The starting design is a 91-residue helical minibinder that lies against a bacterial ChrR-like cupin domain-containing protein. All structures and outcomes here are computed predictions, with no measured affinity behind them.

Target sequence, possibly one domain of the full protein: MPALPASANLPNLLDYVRGLRESDWDAFHPGVTAHWFYKEPDGGAAAVLLRYEPGARVAEHEHVGYEHMLVLEGDEYDETGTYPAGSFVIHPPGTRHSPGSHGGCVALLIYEKAVRFVGSK

Starting binder sequence: MKLSEESKKILEKFLNDEETKNLAKDRSHKELAEFAKEKLKGNKELLFLVYEAIWFVKSELGLGPFDDDAKDIDSEKFREEFLEYLREFVR

The predicted pose of the binder on its target:
Amino acid sequence: MPALPASANLPNLLDYVRGLRESDWDAFHPGVTAHWFYKEPDGGAAAVLLRYEPGARVAEHEHVGYEHMLVLEGDEYDETGTYPAGSFVIHPPGTRHSPGSHGGCVALLIYEKAVRFVGSK
Amino acid sequence: MKLSEESKKILEKFLNDEETKNLAKDRSHKELAEFAKEKLKGNKELLFLVYEAIWFVKSELGLGPFDDDAKDIDSEKFREEFLEYLREFVR
């Protein structure tokens, strides 16, 4: 995935999301797709849109750096609650969760480091 | 995670399949991972498990979940650990 070569301006992020075609979304997790703005190599910093289908979940993971999430459409839940559109959630290093969405959602994630998946065995 | 008995049988069949064994010998981590996703996509429980295994093993190797382009990915270690992770769920 390419890095951003220069400063970018998306004057209305919701309009940008609504203009994305299905081909603009990459597989991420079952029922979850991603649209990357940038992704540094070796598990580094990234900015990404995640789109959950209704009923989708992501496996339990630990946040290695700070992760910031802005819910743009729908709602996302985890073990601590439900985050409707407009929610800005901050996950400090060392926290863990397994998020999902009952009705589907789109969220912007900005993180310092890729998460670590902790397994269930 | 505990698998249903139906899912355990499907997973055991996948692990014993000749094509799985052939891919485990010398193919890239990506080839084995994509094969598993494709073969098990009809079972939601197993598809989730496959993604969990892929990402867990990548994390153990010091990789992010999407670092498929890293030039020094240890494909042999990935294949061994990925299949061993899955085997724990049929025991």

Helix 4 of the binder forms most of the interface. At one end, its Leu47, Phe48 and Tyr51 gather around the target's His29 and Pro30. Further along, its Glu52, Trp55, Phe56 and Ser59 follow the target's C-terminal tail, from Ser120 back to Arg116. The next binder loop carries Pro65, Phe66 and Asp67 onto the target, while Tyr85 and Phe89 of helix 5 meet the tip of the tail. Each mutant is built on and compared with the template, meaning the best design so far.

The first mutant combines Glu52Ser, Phe56Tyr and Asp67Gly, and it ranks lower. In the template, Glu52 hydrogen bonds to target Ser120, Phe56 covers target Val118 and Gly119, and Asp67 hydrogen bonds to the backbone of target Gly43. The mutant has no reliable placement on the target, and the three effects cannot be separated.

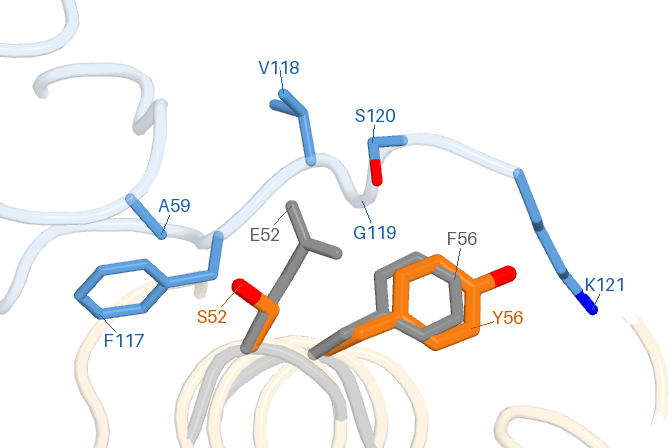
Glu52Ser and Phe56Tyr laid onto the template's pose near target Ala59 and Phe117 to Lys121, with old side chains gray, new ones orange and target residues blue. Dashes in these pictures mark polar contacts in a single prediction; some don't hold up in repeat predictions, and the text doesn't count them.

With Tyr51Ile and Asp67Asn, computed binding goes down. Isoleucine removes the ring that rests on target His29 and Pro30, while asparagine removes a negative charge close to target Asp42. The binding mode is uncertain, but any relief of charge repulsion is evidently too little to make the pair favorable.

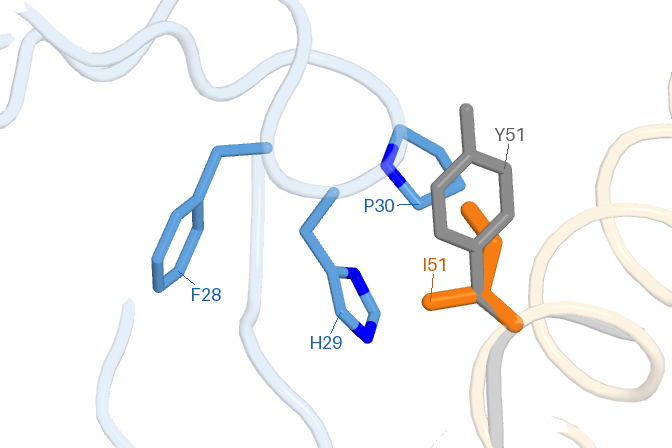
Tyr51Ile laid onto the template's pose beside target Phe28, His29 and Pro30.

Glu52Ser alone weakens the modelled interaction. The glutamate lies along target Ala59, Gly119 and Ser120, hydrogen bonding to the last. Serine is probably too short to do the same, although there is no dependable structure to confirm this.

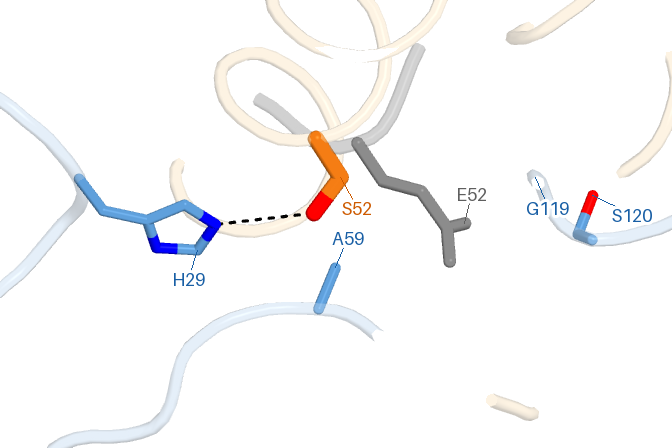
Glu52Ser with target His29, Ala59, Gly119 and Ser120.

Tyr51Trp ranks about level with the template and is not kept. The larger ring stays on target His29 and Pro30 and also reaches Phe28, while binder Glu52 stops packing against target Ser120. The gain and the loss may offset each other.

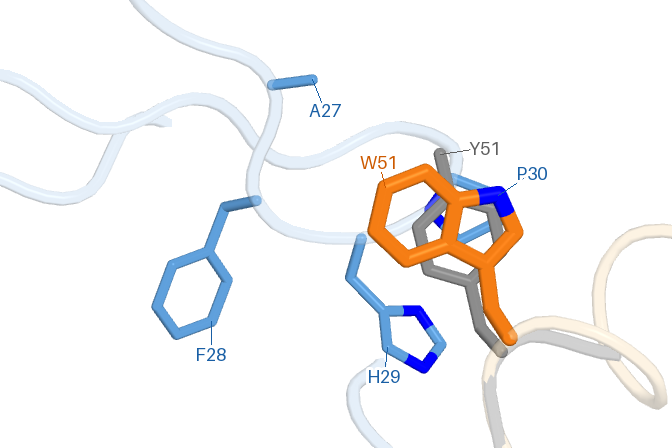
Tyr51Trp beside target Ala27 through Pro30.

Phe66Leu, in the loop after helix 4, leaves computed binding essentially unchanged. Leucine still sits against target Phe28 and Trp36 but no longer touches Lys39, which suggests that hydrophobic cover matters more here than an aromatic ring. The template keeps phenylalanine.

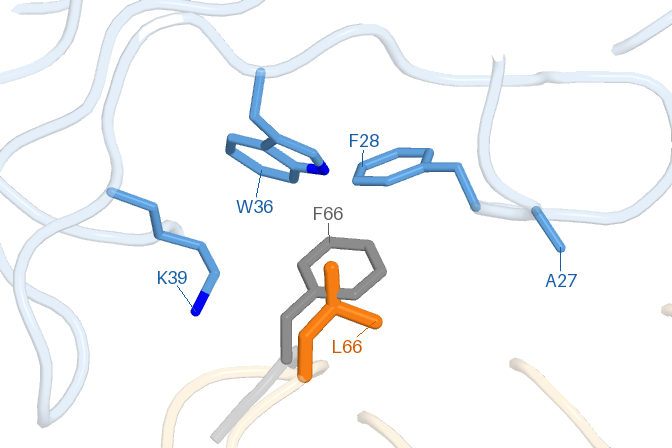
Phe66Leu with target Ala27, Phe28, Trp36 and Lys39.

The Ser59Asp mutant ranks lower. Serine tucks against target Arg116 and hydrogen bonds to the backbone of target Phe117. An acid might seem well suited to the nearby arginine, yet the mutant finds no well-defined position. One possible reason is that aspartate cannot donate a hydrogen bond as serine can, and its charge is costly to bury against a backbone.

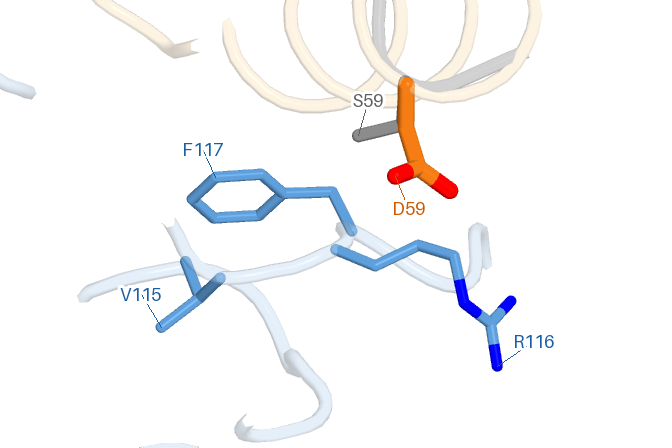
Ser59Asp overlaid on the template's pose, with target Val115, Arg116 and Phe117.

Glu52Thr, Glu88Trp and Phe89Ser together reduce computed binding. Threonine, like serine, shortens the side chain that reaches target Ser120. On helix 5, the Phe89 ring that supports target Lys121 is removed, and Glu88, which only grazes that lysine, becomes bulky. The predicted complex is too uncertain to show which change matters most.

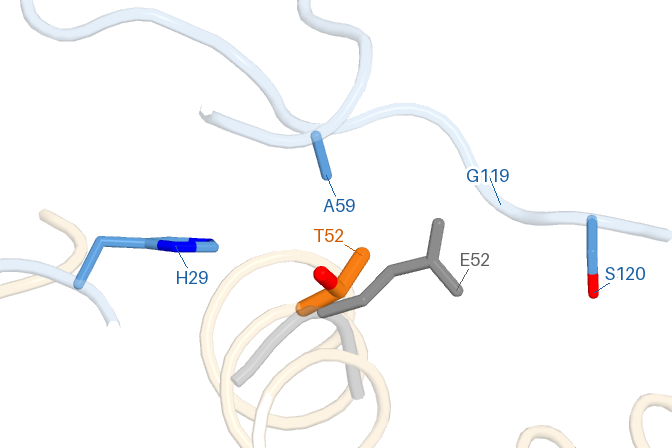
Glu52Thr with target His29, Ala59, Gly119 and Ser120.

The modelled interaction gets weaker with Phe56Gln. Phenylalanine offers a flat, nonpolar face to target Val118 and Gly119, and the glycine's lack of a side chain lets a ring approach closely. A flexible, polar glutamine probably covers this patch poorly, though its placement is unresolved.

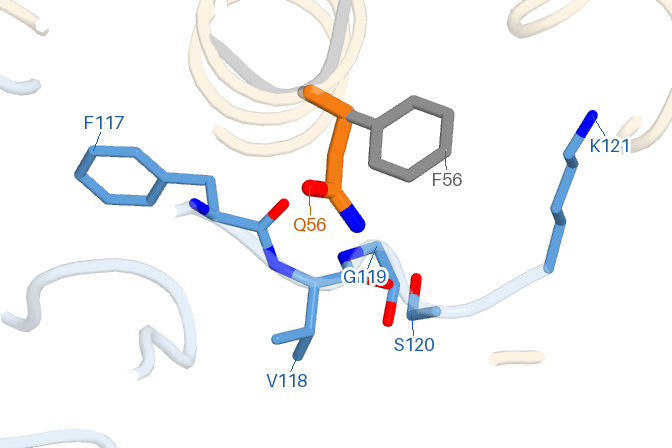
Phe56Gln laid onto the template's pose along target Phe117 to Lys121.

A mutant carrying His29Phe, Phe48Asn and Phe56Tyr ranks lower. The binder's own His29, on helix 3, has no consistent contact with the target, whereas Phe48 spans the target's His29, Arg57, Val58 and Ala59. Losing that broad packing is a plausible cause, but the mutations come together and yield no trustworthy pose.

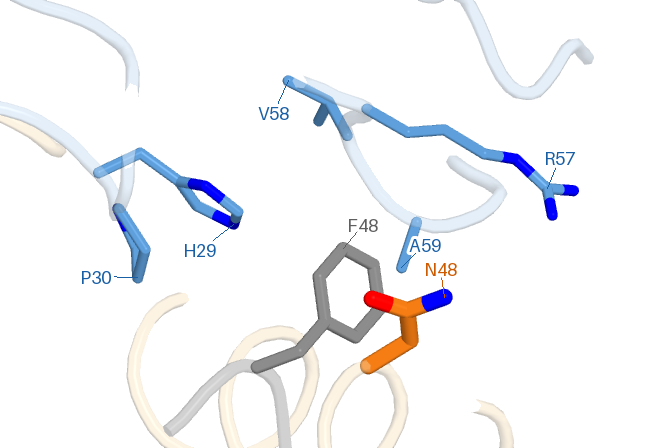
Phe48Asn with target His29, Pro30 and Arg57 to Ala59.

Pro65Ala with Glu88Asp sends computed binding up sharply, and this mutant becomes the template. Alanine keeps proline's contact with target Phe117. Asp88 packs against target Lys121 and forms a salt bridge with it, where glutamate made only a glancing contact. In the binder's loop, Phe66 gains target Ala114 and Phe117, while Asp67 stops packing on target Asp42 and moves its hydrogen bond from the backbone of Gly43 to that of Asp42. The salt bridge, the resettled loop or both could account for the gain.

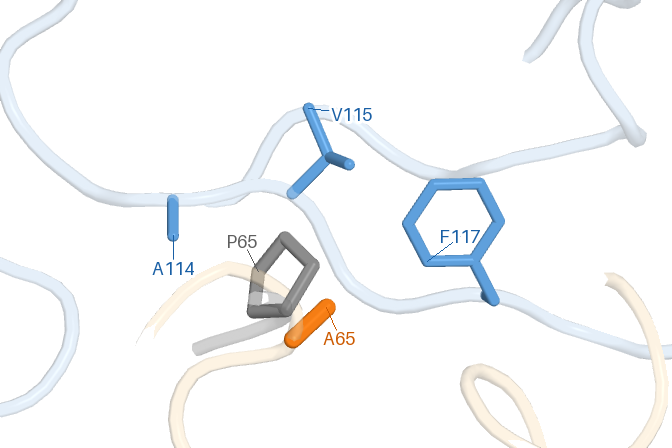
Pro65Ala beside target Ala114, Val115 and Phe117.

On this template, Glu52Gln plus Phe56Tyr ranks far lower. Both changes look conservative: glutamine keeps the length but drops the charge near target Ser120, and tyrosine adds a hydroxyl to the ring over target Val118 and Gly119. Even so, the binder no longer docks convincingly, which suggests that at least one of these positions needs more than a side chain of similar size.

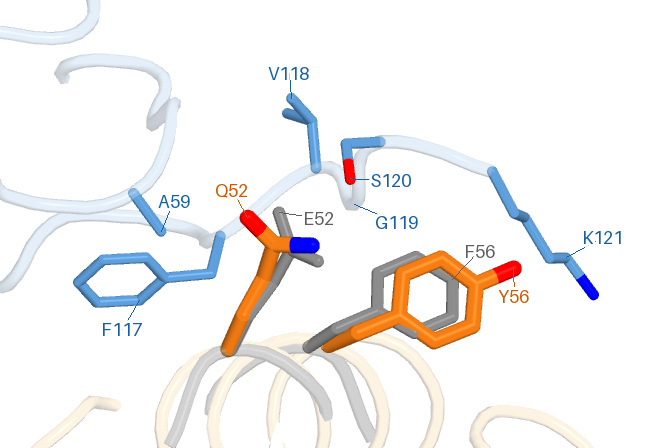
Glu52Gln and Phe56Tyr overlaid on the template's pose, with target Ala59 and Phe117 to Lys121.

Trp55Tyr makes the modelled interaction much stronger and is carried forward. Tryptophan packs against target Phe28, His29 and Phe117. Tyrosine keeps the packing on His29 and Phe117 and hydrogen bonds to the backbone of Phe28, so it seems to suit a site that offers both ring surfaces and a polar backbone group. Elsewhere, binder Glu52 gains a hydrogen bond to the backbone of target Ser120, and Asp67 recovers its packing on target Asp42 and its bond to Gly43. As the only mutation, Trp55Tyr can take the credit.

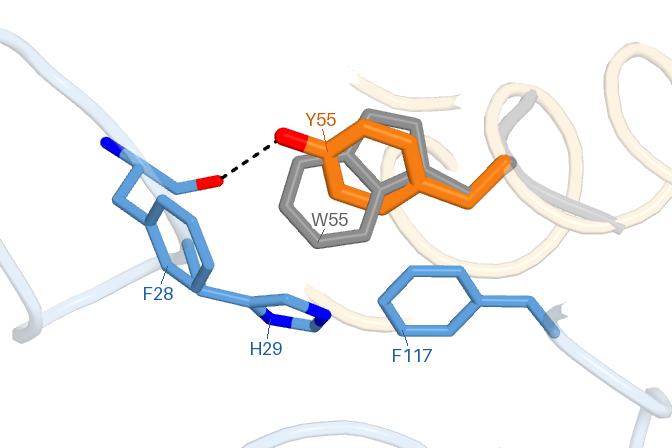
Trp55Tyr among target Phe28, His29 and Phe117.

Computed binding falls with Ser59Asn, Asp67Thr and Asp88Asn. Asn59 preserves the hydrogen bond to target Phe117 but not the packing against it. Thr67 loses the bonds to the backbone of target Asp42 and Gly43, and Asn88 loses the salt bridge to target Lys121. Binder Tyr85 and Phe89 also let go of that lysine. New packing by Glu52 and Phe89 on target Ser120 apparently does not make up for these losses.

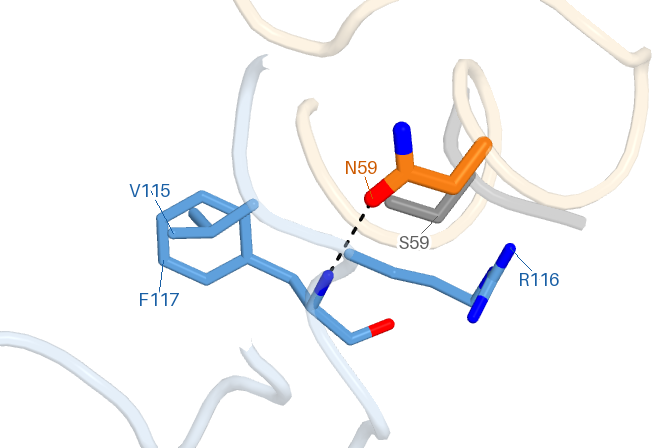
Ser59Asn with target Val115, Arg116 and Phe117.

Met1Ile, Leu47Tyr and Phe66Trp give a mutant that ranks lower. Binder residue 1 still just brushes target Ser120, residue 47 stays on target Pro30, and Trp66 adds target Tyr111 to phenylalanine's contacts. These local contacts do not explain the drop. The cost may lie elsewhere, since binder Glu52 loses its bond to the backbone of target Ser120 and binder Asp68 loses a salt bridge with target Lys39.

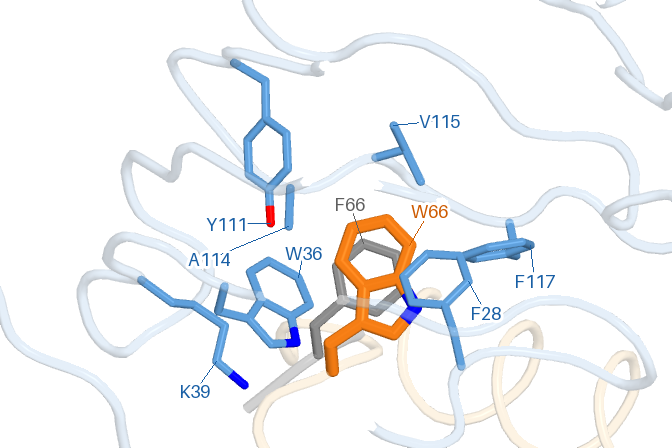
Phe66Trp with target Phe28, Trp36, Lys39, Tyr111 and Phe117.

The combination of Tyr51Trp, Ala65Pro and Ala70Pro ranks higher, and all three enter the template. Trp51 extends tyrosine's coverage of target Phe28, His29 and Pro30 to Ala27. The restored Pro65 touches target Ala114 as well as Phe117. Position 70 has no steady contact before or after, though proline may stiffen the binder's loop. Tyr51Trp was neutral by itself in the starting design, so the gain cannot simply be assigned to the larger ring.

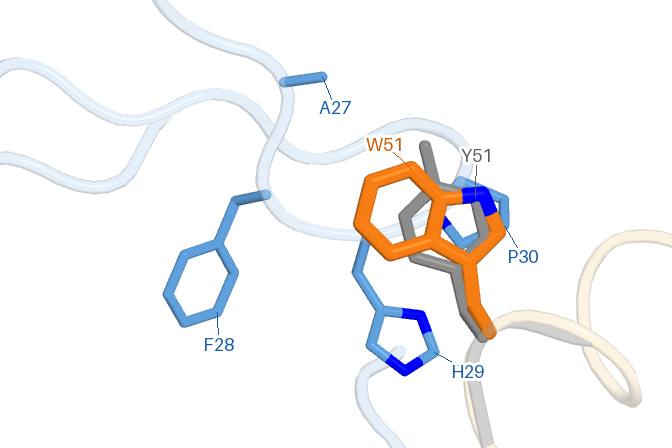
Tyr51Trp against target Ala27, Phe28, His29 and Pro30.

With Leu47Tyr, Trp51Ala and Asp88Met, the modelled interaction gets much weaker. Alanine strips away the ring that covers target Ala27 through Pro30, and tyrosine enlarges the neighboring side chain on Pro30. Asp88 only skims target Lys121 in this template. The missing ring is a likely cause, but it is not tested alone and no credible complex emerges.

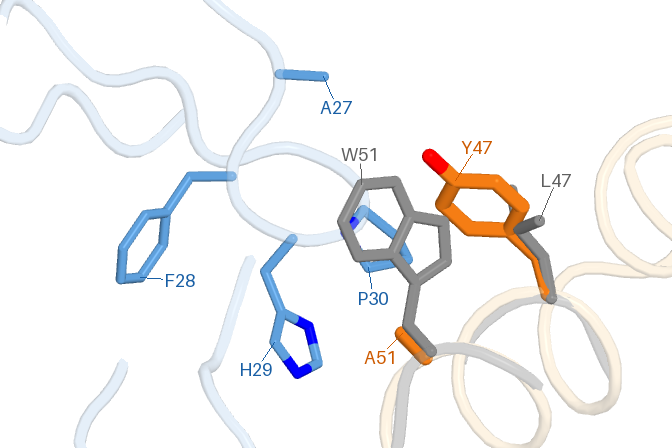
Trp51Ala and Leu47Tyr laid onto the template's pose beside target Ala27 through Pro30.

Tyr55Met with Asp67Ser takes computed binding down steeply. Methionine still lies against target His29 and Phe117 but has no hydroxyl for the backbone of Phe28. Ser67 loses aspartate's hold on target Asp42 and Gly43, and binder Ser59 stops packing on target Phe117. The result suggests that hydrophobic contact alone cannot stand in for the bonds to the target's backbone, although each mutation's share is unknown.

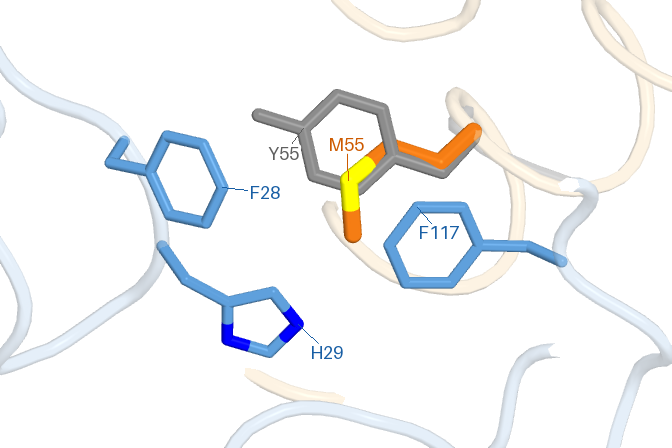
Tyr55Met among target Phe28, His29 and Phe117.

The mutant with Tyr55Ile, Pro65Phe and Tyr85Asp ranks far lower. Isoleucine cannot make tyrosine's hydrogen bond to target Phe28, and phenylalanine puts bulk where proline fits against target Ala114 and Phe117. Aspartate replaces a tyrosine that rests on target Gly119 and bonds to the backbone of Ser120. Any of these could contribute, and the binder's position is too uncertain to distinguish them.

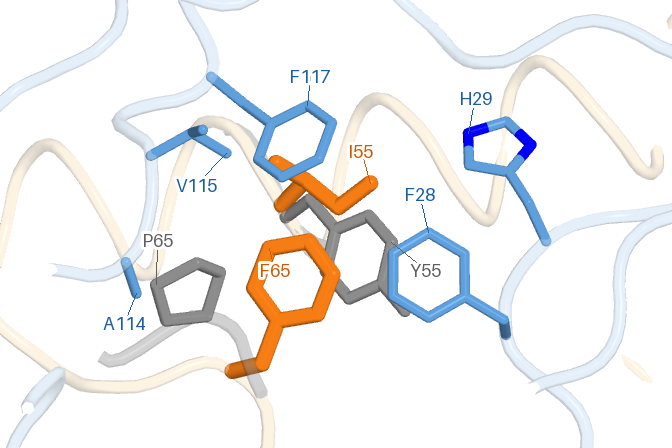
Pro65Phe and Tyr55Ile overlaid on the template's pose, with target Phe28, His29, Ala114 and Phe117.

The best design of the series carries Tyr51Trp, Trp55Tyr, Ala70Pro and Glu88Asp, with position 65 back at its original proline. It ranks far higher than the start, and its interface is predicted with confidence.

Its sequence: MKLSEESKKILEKFLNDEETKNLAKDRSHKELAEFAKEKLKGNKELLFLVWEAIYFVKSELGLGPFDDDPKDIDSEKFREEFLEYLRDFVR

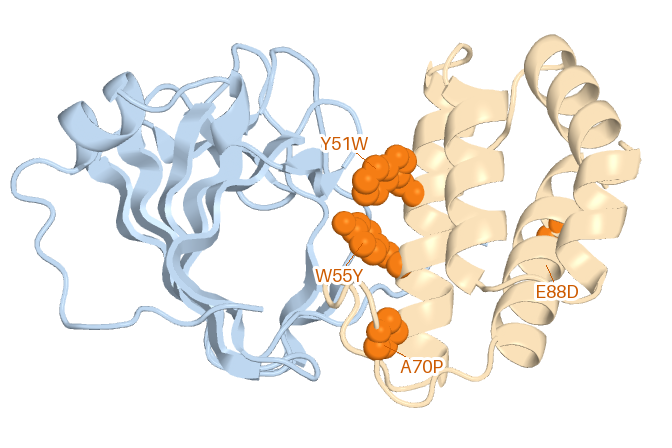
The whole final complex, with the target pale blue, the binder pale orange and side chains that differ from the start as orange spheres.

Against this target, the predictions favor a helix that combines aromatic packing with hydrogen bonds to the target's backbone. Around target His29 and Pro30, that means binder Leu47, Phe48 and a large ring at 51, either tyrosine or tryptophan. The clearest single gain comes from tyrosine at 55, which packs against target His29 and Phe117 while bonding to the backbone of Phe28. Along the target's tail, single mutations support a long glutamate at 52, a nonpolar phenylalanine at 56 and a small, neutral serine at 59. In the best design, binder Glu60 also pairs with target Arg116, and Tyr85 and Phe89 hold the tail's tip.

In the binder's loop, the predictions favor a hydrophobic residue at 66 against target Phe28 and Trp36, where leucine matches phenylalanine in the starting design, and they accept proline or alanine at 65. Aspartate appears preferable at 67 and 88, though the evidence comes only from combined mutations and the salt bridge from 88 does not persist in the best design. The changes to avoid are shortening Glu52, trading Phe56 for a flexible polar side chain and placing an acid at 59. Mutants that remove the ring at 48, 51, 55, 85 or 89 also rank lower, always alongside other changes, so those positions are most safely left aromatic.